# Mutations at the interface between a nanobody and a glutaredoxin domain

## The starting interface

The starting design was a 125-residue nanobody (VHH) that sat, mainly through CDR2 and CDR3, against a glutaredoxin domain-containing protein from unclassified Candidatus Saccharibacteria. All structures and binding effects were computed rather than measured, and may be mistaken.

Target sequence: MAKDITIYTTNTCAYCVMVKKWLTAKGKPYQEVNLDETPERAEEAYKISGQLAVPVTVVTKDDDQKEVIIGYNLAKLAPAVS

Starting binder sequence: QVQLQESGGGLVQAGGSLRLSCAASGHTSSIKTMGWFRQAPGKEREFVGAILLSAGLTSYADSVKDRFTISRDNAKNTVYLEMNNLKPEDTAVYYCAASRSAFVMHLAPEGWKYWGQGTQVTVSS

This is the structural model for those sequences.
């Protein structure tokens, strides 16, 4: 069961908008880290995801296990947030 | 306000290597990420790889990882694409791109504000 959801975004990221809309439609609250507003957190996002693309969705489960989903990938997002 | 110029393209035999350069000029202090795209005839422009200039961190498309390497020389405002073990399917016009954002939507060109004119790479069999 998902407890916390964080999404790393930028200002000009259509896939980020699509993931946020999907999470909202599923009733899943999330925190947004906009890397244009907080560029110092870019290395944090890279360490978590191993790459430079947004969106990066990090789902923390009740047991503190984390799942990292890159891009607009509903096949991974849907099970992760269930 | 930022100009990008690619160089180093040409004709090479399959299995060979080439190194492309992209020099940035103008208001380069606003650029956080530079990258490479390519476009084969009749196909859409596709992402090749990117580098975060501040830290040298890189990201690559799956089709080129292990064969292509991106590096930077910040003193020269230049990034490089070292291409090894080239295949005929790597034949394309290679474009340099730059972004004011540290992360980018790597499959979508609208996240990249500045573009070069492109340089042709042709890999013969």
């Amino acid at each position: 069961m998902a407890k916390d959801i964080t999404i790393y975004t930028t200002n000009t990221c259509a896939y980020c908008v699509m993931v946020k809309k999907w999470l909202t439609a599923k009733g899943k609250p999330y925190q947004e880290v906009n890397l244009d507003e907080t560029p110092e957190r870019a290395e944090e996002a890279y360490k978590i995801s191993g790459q430079l693309a947004v969106p990066v969705t990090v789902v923390t489960k009740d047991d503190d296990q984390k799942e990292v989903i890159i891009g607009y990938n509903l096949a991974k997002l849907a099970p992760a947030v269930s | 306000q930022v100009q990008l110029q690619e160089s180093g393209g040409g004709l090479v035999q399959a299995g060979g290597s080439l190194r492309l350069s992209c020099a940035a000029s103008g208001h380069t202090s606003s650029i956080k990420t530079m990258g490479w795209f390519r476009q084969a005839p009749g196909k859409e422009r596709e992402f090749v790889g990117a580098i975060l200039l501040s830290a040298g961190l890189t990201s690559y498309a799956d089709s080129v990882k292990d064969r292509f390497t991106i590096s930077r020389d910040n003193a020269k405002n230049t990034v490089y694409l070292e291409m090894n073990n080239l295949k005929p399917e790597d034949t394309a016009v290679y474009y340099c791109a730059a972004s004011r954002s540290a992360f980018v939507m790597h499959l979508a060109p609208e996240g990249w504000k500045y573009w070069g004119q492109g340089t042709q790479v042709t890999v013969s069999s």

Residues were numbered sequentially along each chain, without an antibody numbering scheme. In CDR3, binder Phe103 lay among target Leu35, Ala42, Ala45, Tyr46 and the loop from Gln51 to Val54, while binder Val104 paired its backbone with that loop. CDR2 rested against target Glu43 and Tyr46 in a helix, and against Gln51 and Leu52 just beyond it. Both chains had a leucine at position 52.

## CDR2 beside target Leu52

Trial 1 introduced Ala50Gln at a binder position that only grazed target Leu52. With this mutation engineered in, the target was predicted to find the binder a looser partner. The glutamine lay against target Leu52 and hydrogen-bonded to its backbone, and binder Lys32 gained a salt bridge to target Asp36. However, binder Ser101 switched its hydrogen bond from Asp36 to target Thr12, and CDR3 lost contacts with target Gln51 and Cys13. That disturbance may have outweighed the gains.

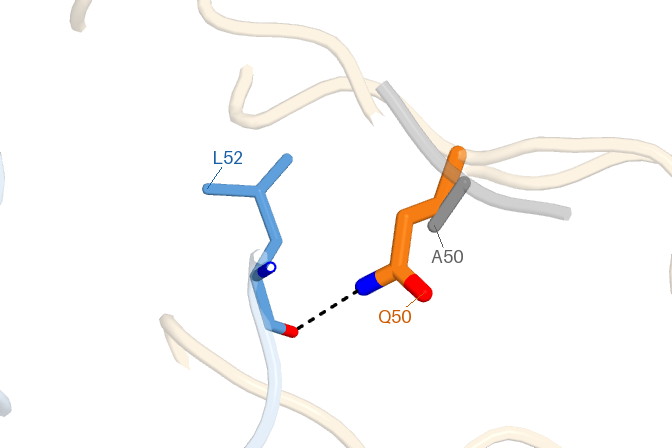
Ala50Gln beside target Leu52, with the old side chain in gray, the new one in orange and the target in blue. Only one of the repeated predictions is pictured each time, with dashes for its possible hydrogen bonds; the discussion ignores those that don't recur across predictions.

Trial 2 tested Ser59Trp, replacing a serine that touched target Gln51 and Leu52. Computationally, this binder bound very unfavorably compared with the starting design, still the best so far. It could not be placed reliably on the target, so its contacts were unknown. The indole may have been too bulky for the site.

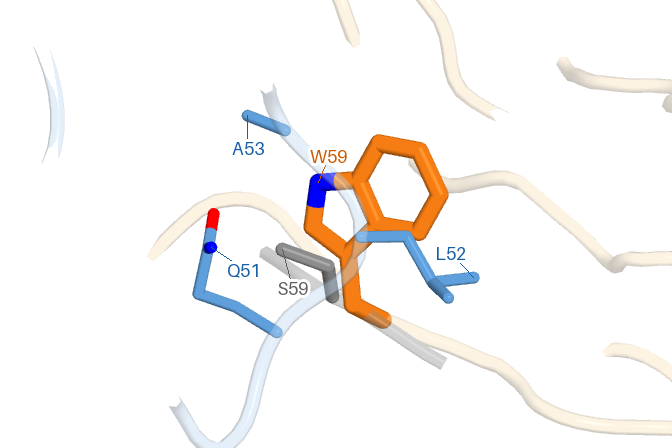
Ser59Trp with target Gln51, Leu52 and Ala53.

## CDR3 at target Cys13 to Tyr15

In trial 3, Met105Gln replaced a methionine lying against target Cys13, Ala14 and Tyr15. The mutation was predicted to render the binder more potent at binding, and it was carried forward. Glutamine kept those contacts and added hydrogen bonds to the backbone of Ala14 and Tyr15. Backbone groups at the start of a helix often lack partners, which probably suited an amide of about methionine's reach.

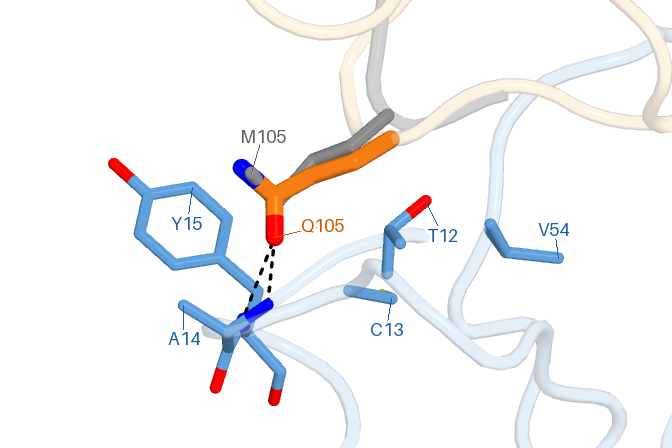
Met105Gln with target Thr12, Cys13, Ala14, Tyr15 and Val54.

## Around target Asp36 and the neighboring helix

Trial 4 made Leu57Glu, where the binder leucine had rested on target Glu43 and Tyr46. The target was expected to find this variant a looser partner than the best design so far. The glutamate still touched Tyr46 but brought a negative charge close to Glu43, suggesting that repulsion had replaced a useful contact.

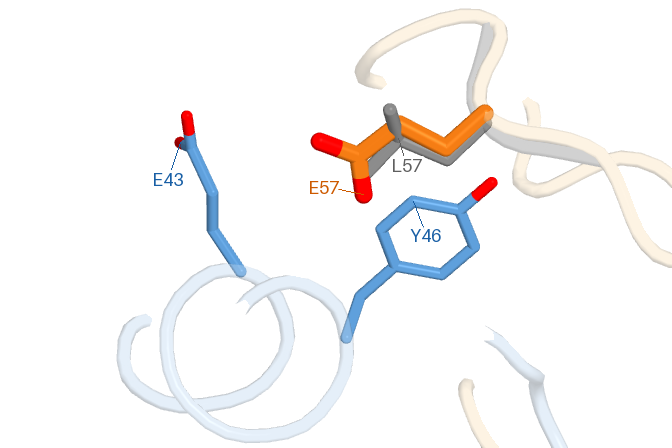
Leu57Glu with target Glu43 and Tyr46.

Trial 5 examined Ser101Pro, at a serine hydrogen-bonded to target Asp36. In the calculations, this binder bound far less favorably than the best design so far. Proline only brushed target Thr10, Thr12 and Asp36, and binder Lys32, Ala55 and Phe103 lost their respective contacts with target Pro39, Glu43 and Gln51. Proline cannot donate a hydrogen bond, and its ring may also have shifted the loop.

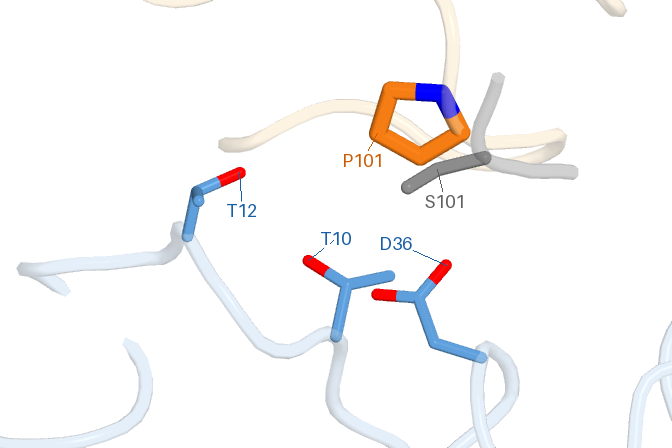
Ser101Pro with target Thr10, Thr12 and Asp36.

Trial 6 combined Leu52Asp/Leu57Phe. Binder Leu52 had touched target Leu52, and binder Leu57 had touched target Glu43 and Tyr46. The pair rendered the binder much less potent in modelled binding. Both new residues kept those partners, but binder Lys32, Ala55 and Leu107 parted from target Pro39, Glu43 and Leu52, respectively. Either a charge against the target leucine or a larger ring against the helix could have unsettled the fit.

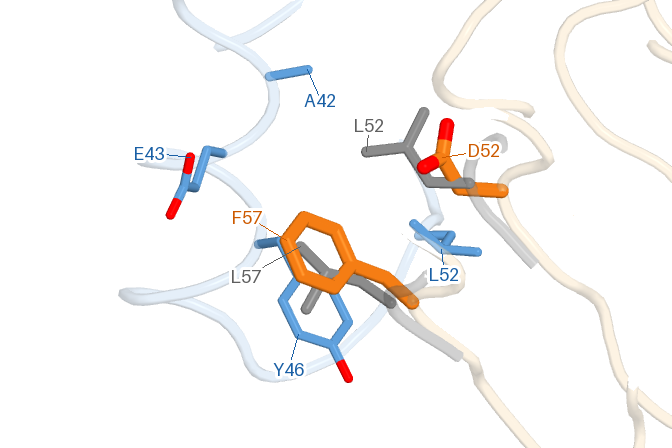
Leu52Asp/Leu57Phe with target Ala42, Glu43, Tyr46 and Leu52.

Trial 7 combined Ala102Pro/Val104Ile. The alanine had made only glancing contact with target Ala42 and Leu52, and the valine had formed backbone hydrogen bonds with target Leu52 and Val54. The target was predicted to find this binder a tighter partner, and both mutations were kept. Binder Pro102 settled against target Leu35, Pro39 and Ala42, while Ile104 preserved the backbone pairing. The proline ring plausibly filled a nonpolar patch, although this trial alone could not apportion the gain.

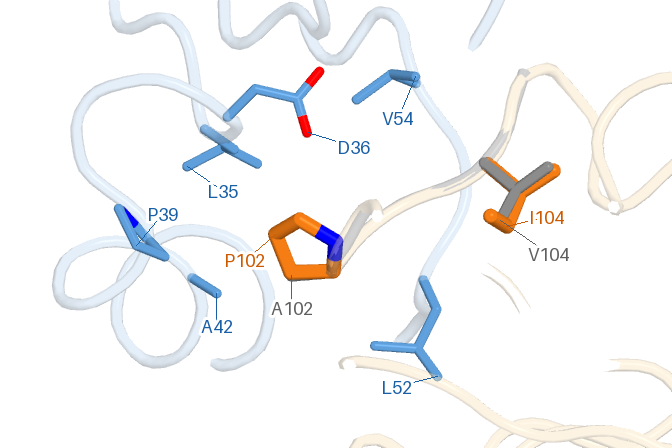
Ala102Pro/Val104Ile with target Leu35, Asp36, Pro39, Ala42, Leu52 and Val54.

Trial 8 applied Pro102Arg to the proline now touching target Leu35, Pro39 and Ala42. Computed binding compared very unfavorably with that of the best design so far. Arginine retained only Pro39, binder Ser101 lost its bond to target Asp36, and binder Phe103 lost contact with target Gln51. A long, charged side chain probably fitted this nonpolar patch poorly.

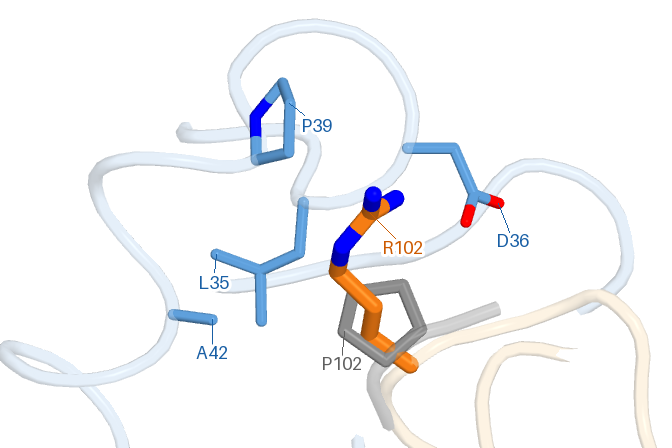
Pro102Arg with target Leu35, Asp36, Pro39 and Ala42.

## Along the target loop from Gln51 to Val54

Trial 9 introduced Leu52Lys/Leu57Phe, changing the binder leucines that met target Leu52 and target Glu43 and Tyr46, respectively. The mutations were predicted to make the binder far less potent at binding. No dependable bound arrangement emerged, so contacts could not explain the result. As in trial 6, a charge at binder position 52 came together with Phe57, and neither could be blamed alone.

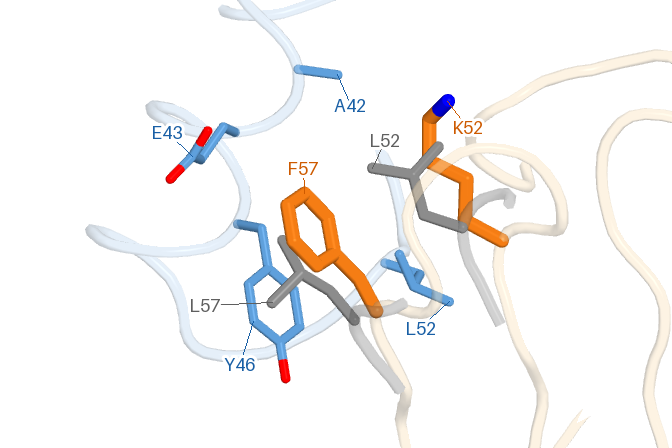
Leu52Lys/Leu57Phe with target Ala42, Glu43, Tyr46 and Leu52.

Trial 10 tested Ser101Val/Phe103Leu. The serine had bonded to target Asp36, and the phenylalanine had nestled among target Leu35, the helix and the loop. With both mutations, the target was expected to find the binder a much looser partner. Valine touched target Thr10 without bonding to Asp36, leucine fell short of target Ala45, Tyr46 and Gln51, and binder Pro102 lost target Leu35. The missing hydroxyl, the missing aromatic ring or both may have been responsible.

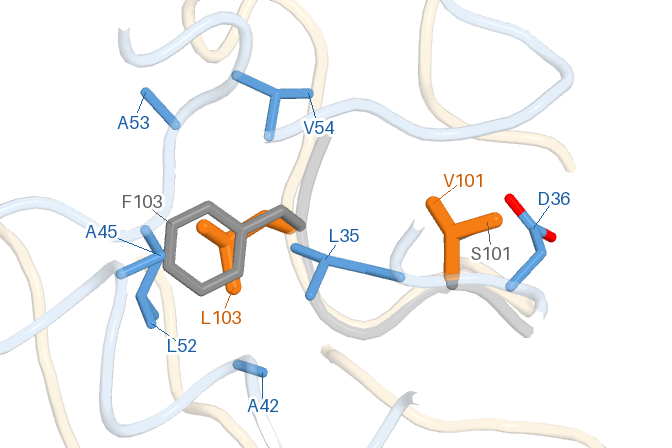
Ser101Val/Phe103Leu with target Leu35, Asp36, Ala42, Ala45 and Leu52 to Val54.

In trial 11, Leu107Ile altered a binder residue lying against target Leu52 and Ala53. Computationally, the variant bound unfavorably compared with the best design so far. Isoleucine made no persistent contact with the target. Although it matches leucine in size, it branches nearer the backbone, which probably kept it from reaching the same surface.

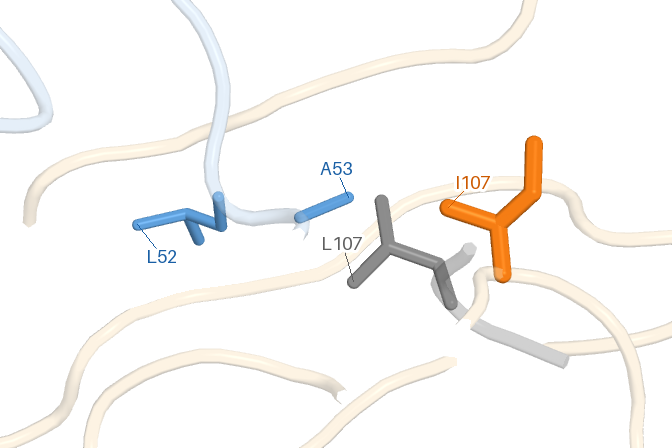
Leu107Ile with target Leu52 and Ala53.

Trial 12 made Ser59Lys, at a serine that then touched target Leu52. The mutation rendered the binder much less potent in predicted binding. Lysine kept that contact, but binder Leu52 separated from target Leu52, and binder Ala55 from target Glu43. Taken with the tryptophan result, this suggested that large side chains here interfered with the seating of CDR2.

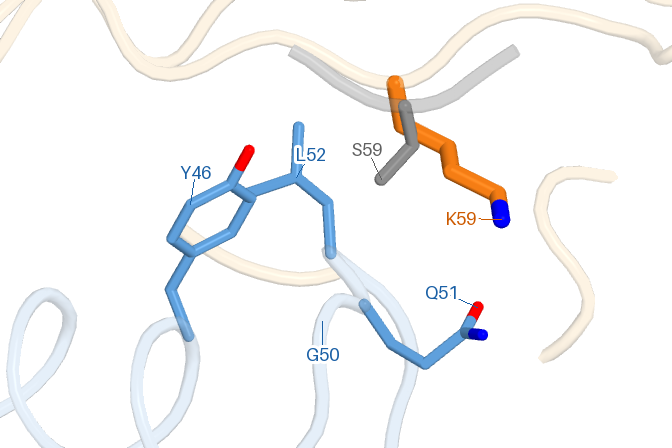
Ser59Lys with target Tyr46, Gly50, Gln51 and Leu52.

Trial 13 examined His106Leu. In the best design so far, the histidine lay against target Tyr15 and shared a backbone hydrogen bond with target Val54. The target was predicted to find the mutant a tighter partner, and the leucine was carried forward. It made the same contacts, so these did not explain the gain. A nonpolar side chain may simply have suited the tyrosine ring better than a polar imidazole did.

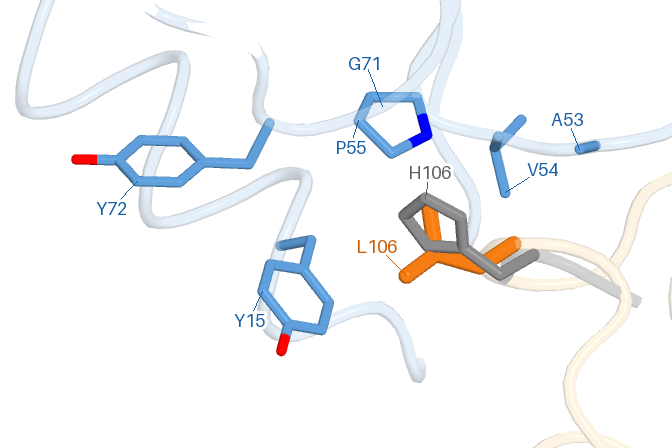
His106Leu with target Tyr15, Ala53, Val54, Pro55, Gly71 and Tyr72.

Trial 14 introduced Leu52Ala at the binder leucine facing target Leu52. In the calculations, this binder bound far less favorably than the best design so far. Alanine still touched the target leucine, but binder Leu107 no longer did, and binder Ala55 lost target Glu43. Since no charge was added, the bulk and shape of leucine appeared to support neighboring contacts, a reading compatible with the earlier aspartate and lysine variants.

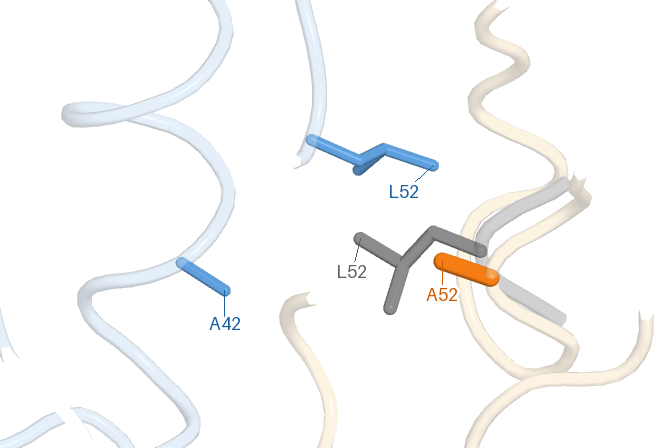
Binder Leu52Ala with target Ala42 and Leu52.

Trial 15 tested Ile104Val, restoring the original residue where the binder backbone paired with target Leu52 and Val54. The reversion left predicted binding about the same, and isoleucine was retained. Valine kept the backbone bonds, which presumably mattered more than an extra methyl group, and binder Ser101 gained a contact with target Thr10. This pointed to Ala102Pro as the likely source of the gain in trial 7.

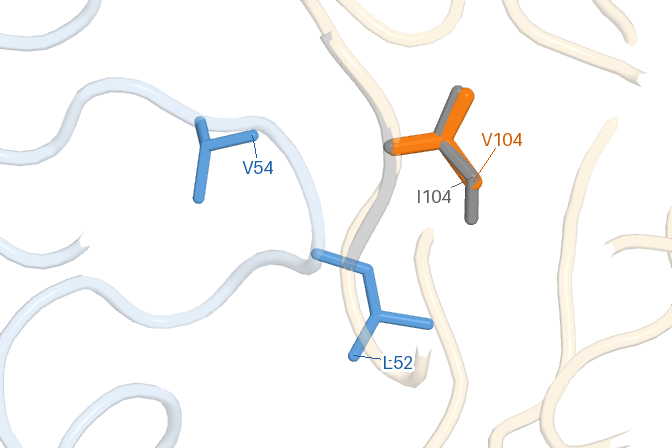
Ile104Val with target Leu52 and Val54.

Trial 16 combined Leu57Ile/Ile104Val. The leucine had touched target Glu43 and Tyr46, and the isoleucine had paired with the backbone of target Leu52 and Val54. The target was expected to find this binder a much looser partner than the best design so far. The backbone pairing survived, but binder Ile57 reached only Tyr46. Because Ile104Val alone had made little difference, Leu57Ile was the likely cause, perhaps because its branching fitted the helix surface poorly.

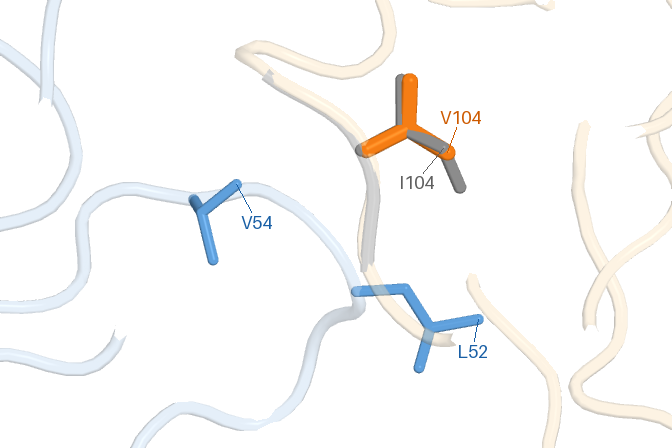
The Ile104Val mutation of this pair, with target Leu52 and Val54.

## The whole interface

The best design overall carried Ala102Pro/Val104Ile/Met105Gln/His106Leu, all in CDR3. It was predicted to bind far better than the starting design, and its interface was modelled with confidence.

Final binder sequence: QVQLQESGGGLVQAGGSLRLSCAASGHTSSIKTMGWFRQAPGKEREFVGAILLSAGLTSYADSVKDRFTISRDNAKNTVYLEMNNLKPEDTAVYYCAASRSPFIQLLAPEGWKYWGQGTQVTVSS

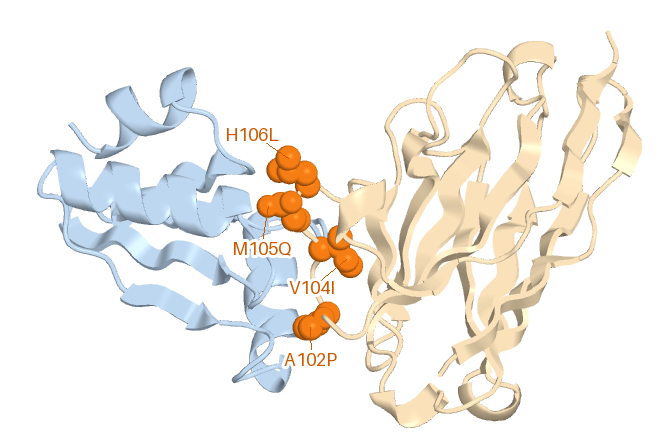
The final complex, with the target in pale blue, the binder in pale orange and the side chains that differ from the start as orange spheres.

The predictions favored a CDR3 that paired its backbone with target Leu52 and Val54 through binder positions 104 and 106, with either valine or isoleucine at 104. Around that pairing they favored proline at 102 against target Leu35, Pro39 and Ala42, glutamine at 105 bonding to the backbone of target Ala14 and Tyr15, leucine at 106 beside target Tyr15, and leucine at 107 on target Leu52 and Ala53. They also supported keeping binder Ser101 as a donor to target Asp36 and the broad ring of binder Phe103 between helix and loop, although the latter was never changed alone.

In CDR2, the predictions favored the starting residues: small side chains at binder positions 50 and 59, and leucines at 52 and 57. They disfavored shrinking binder Leu52, placing an acid near target Glu43, putting proline at 101 or arginine at 102, and exchanging leucine for isoleucine at 107 and probably 57. Overall, they favored closely fitted nonpolar side chains and hydrogen bonds to the target backbone, provided that these left neighboring contacts in place.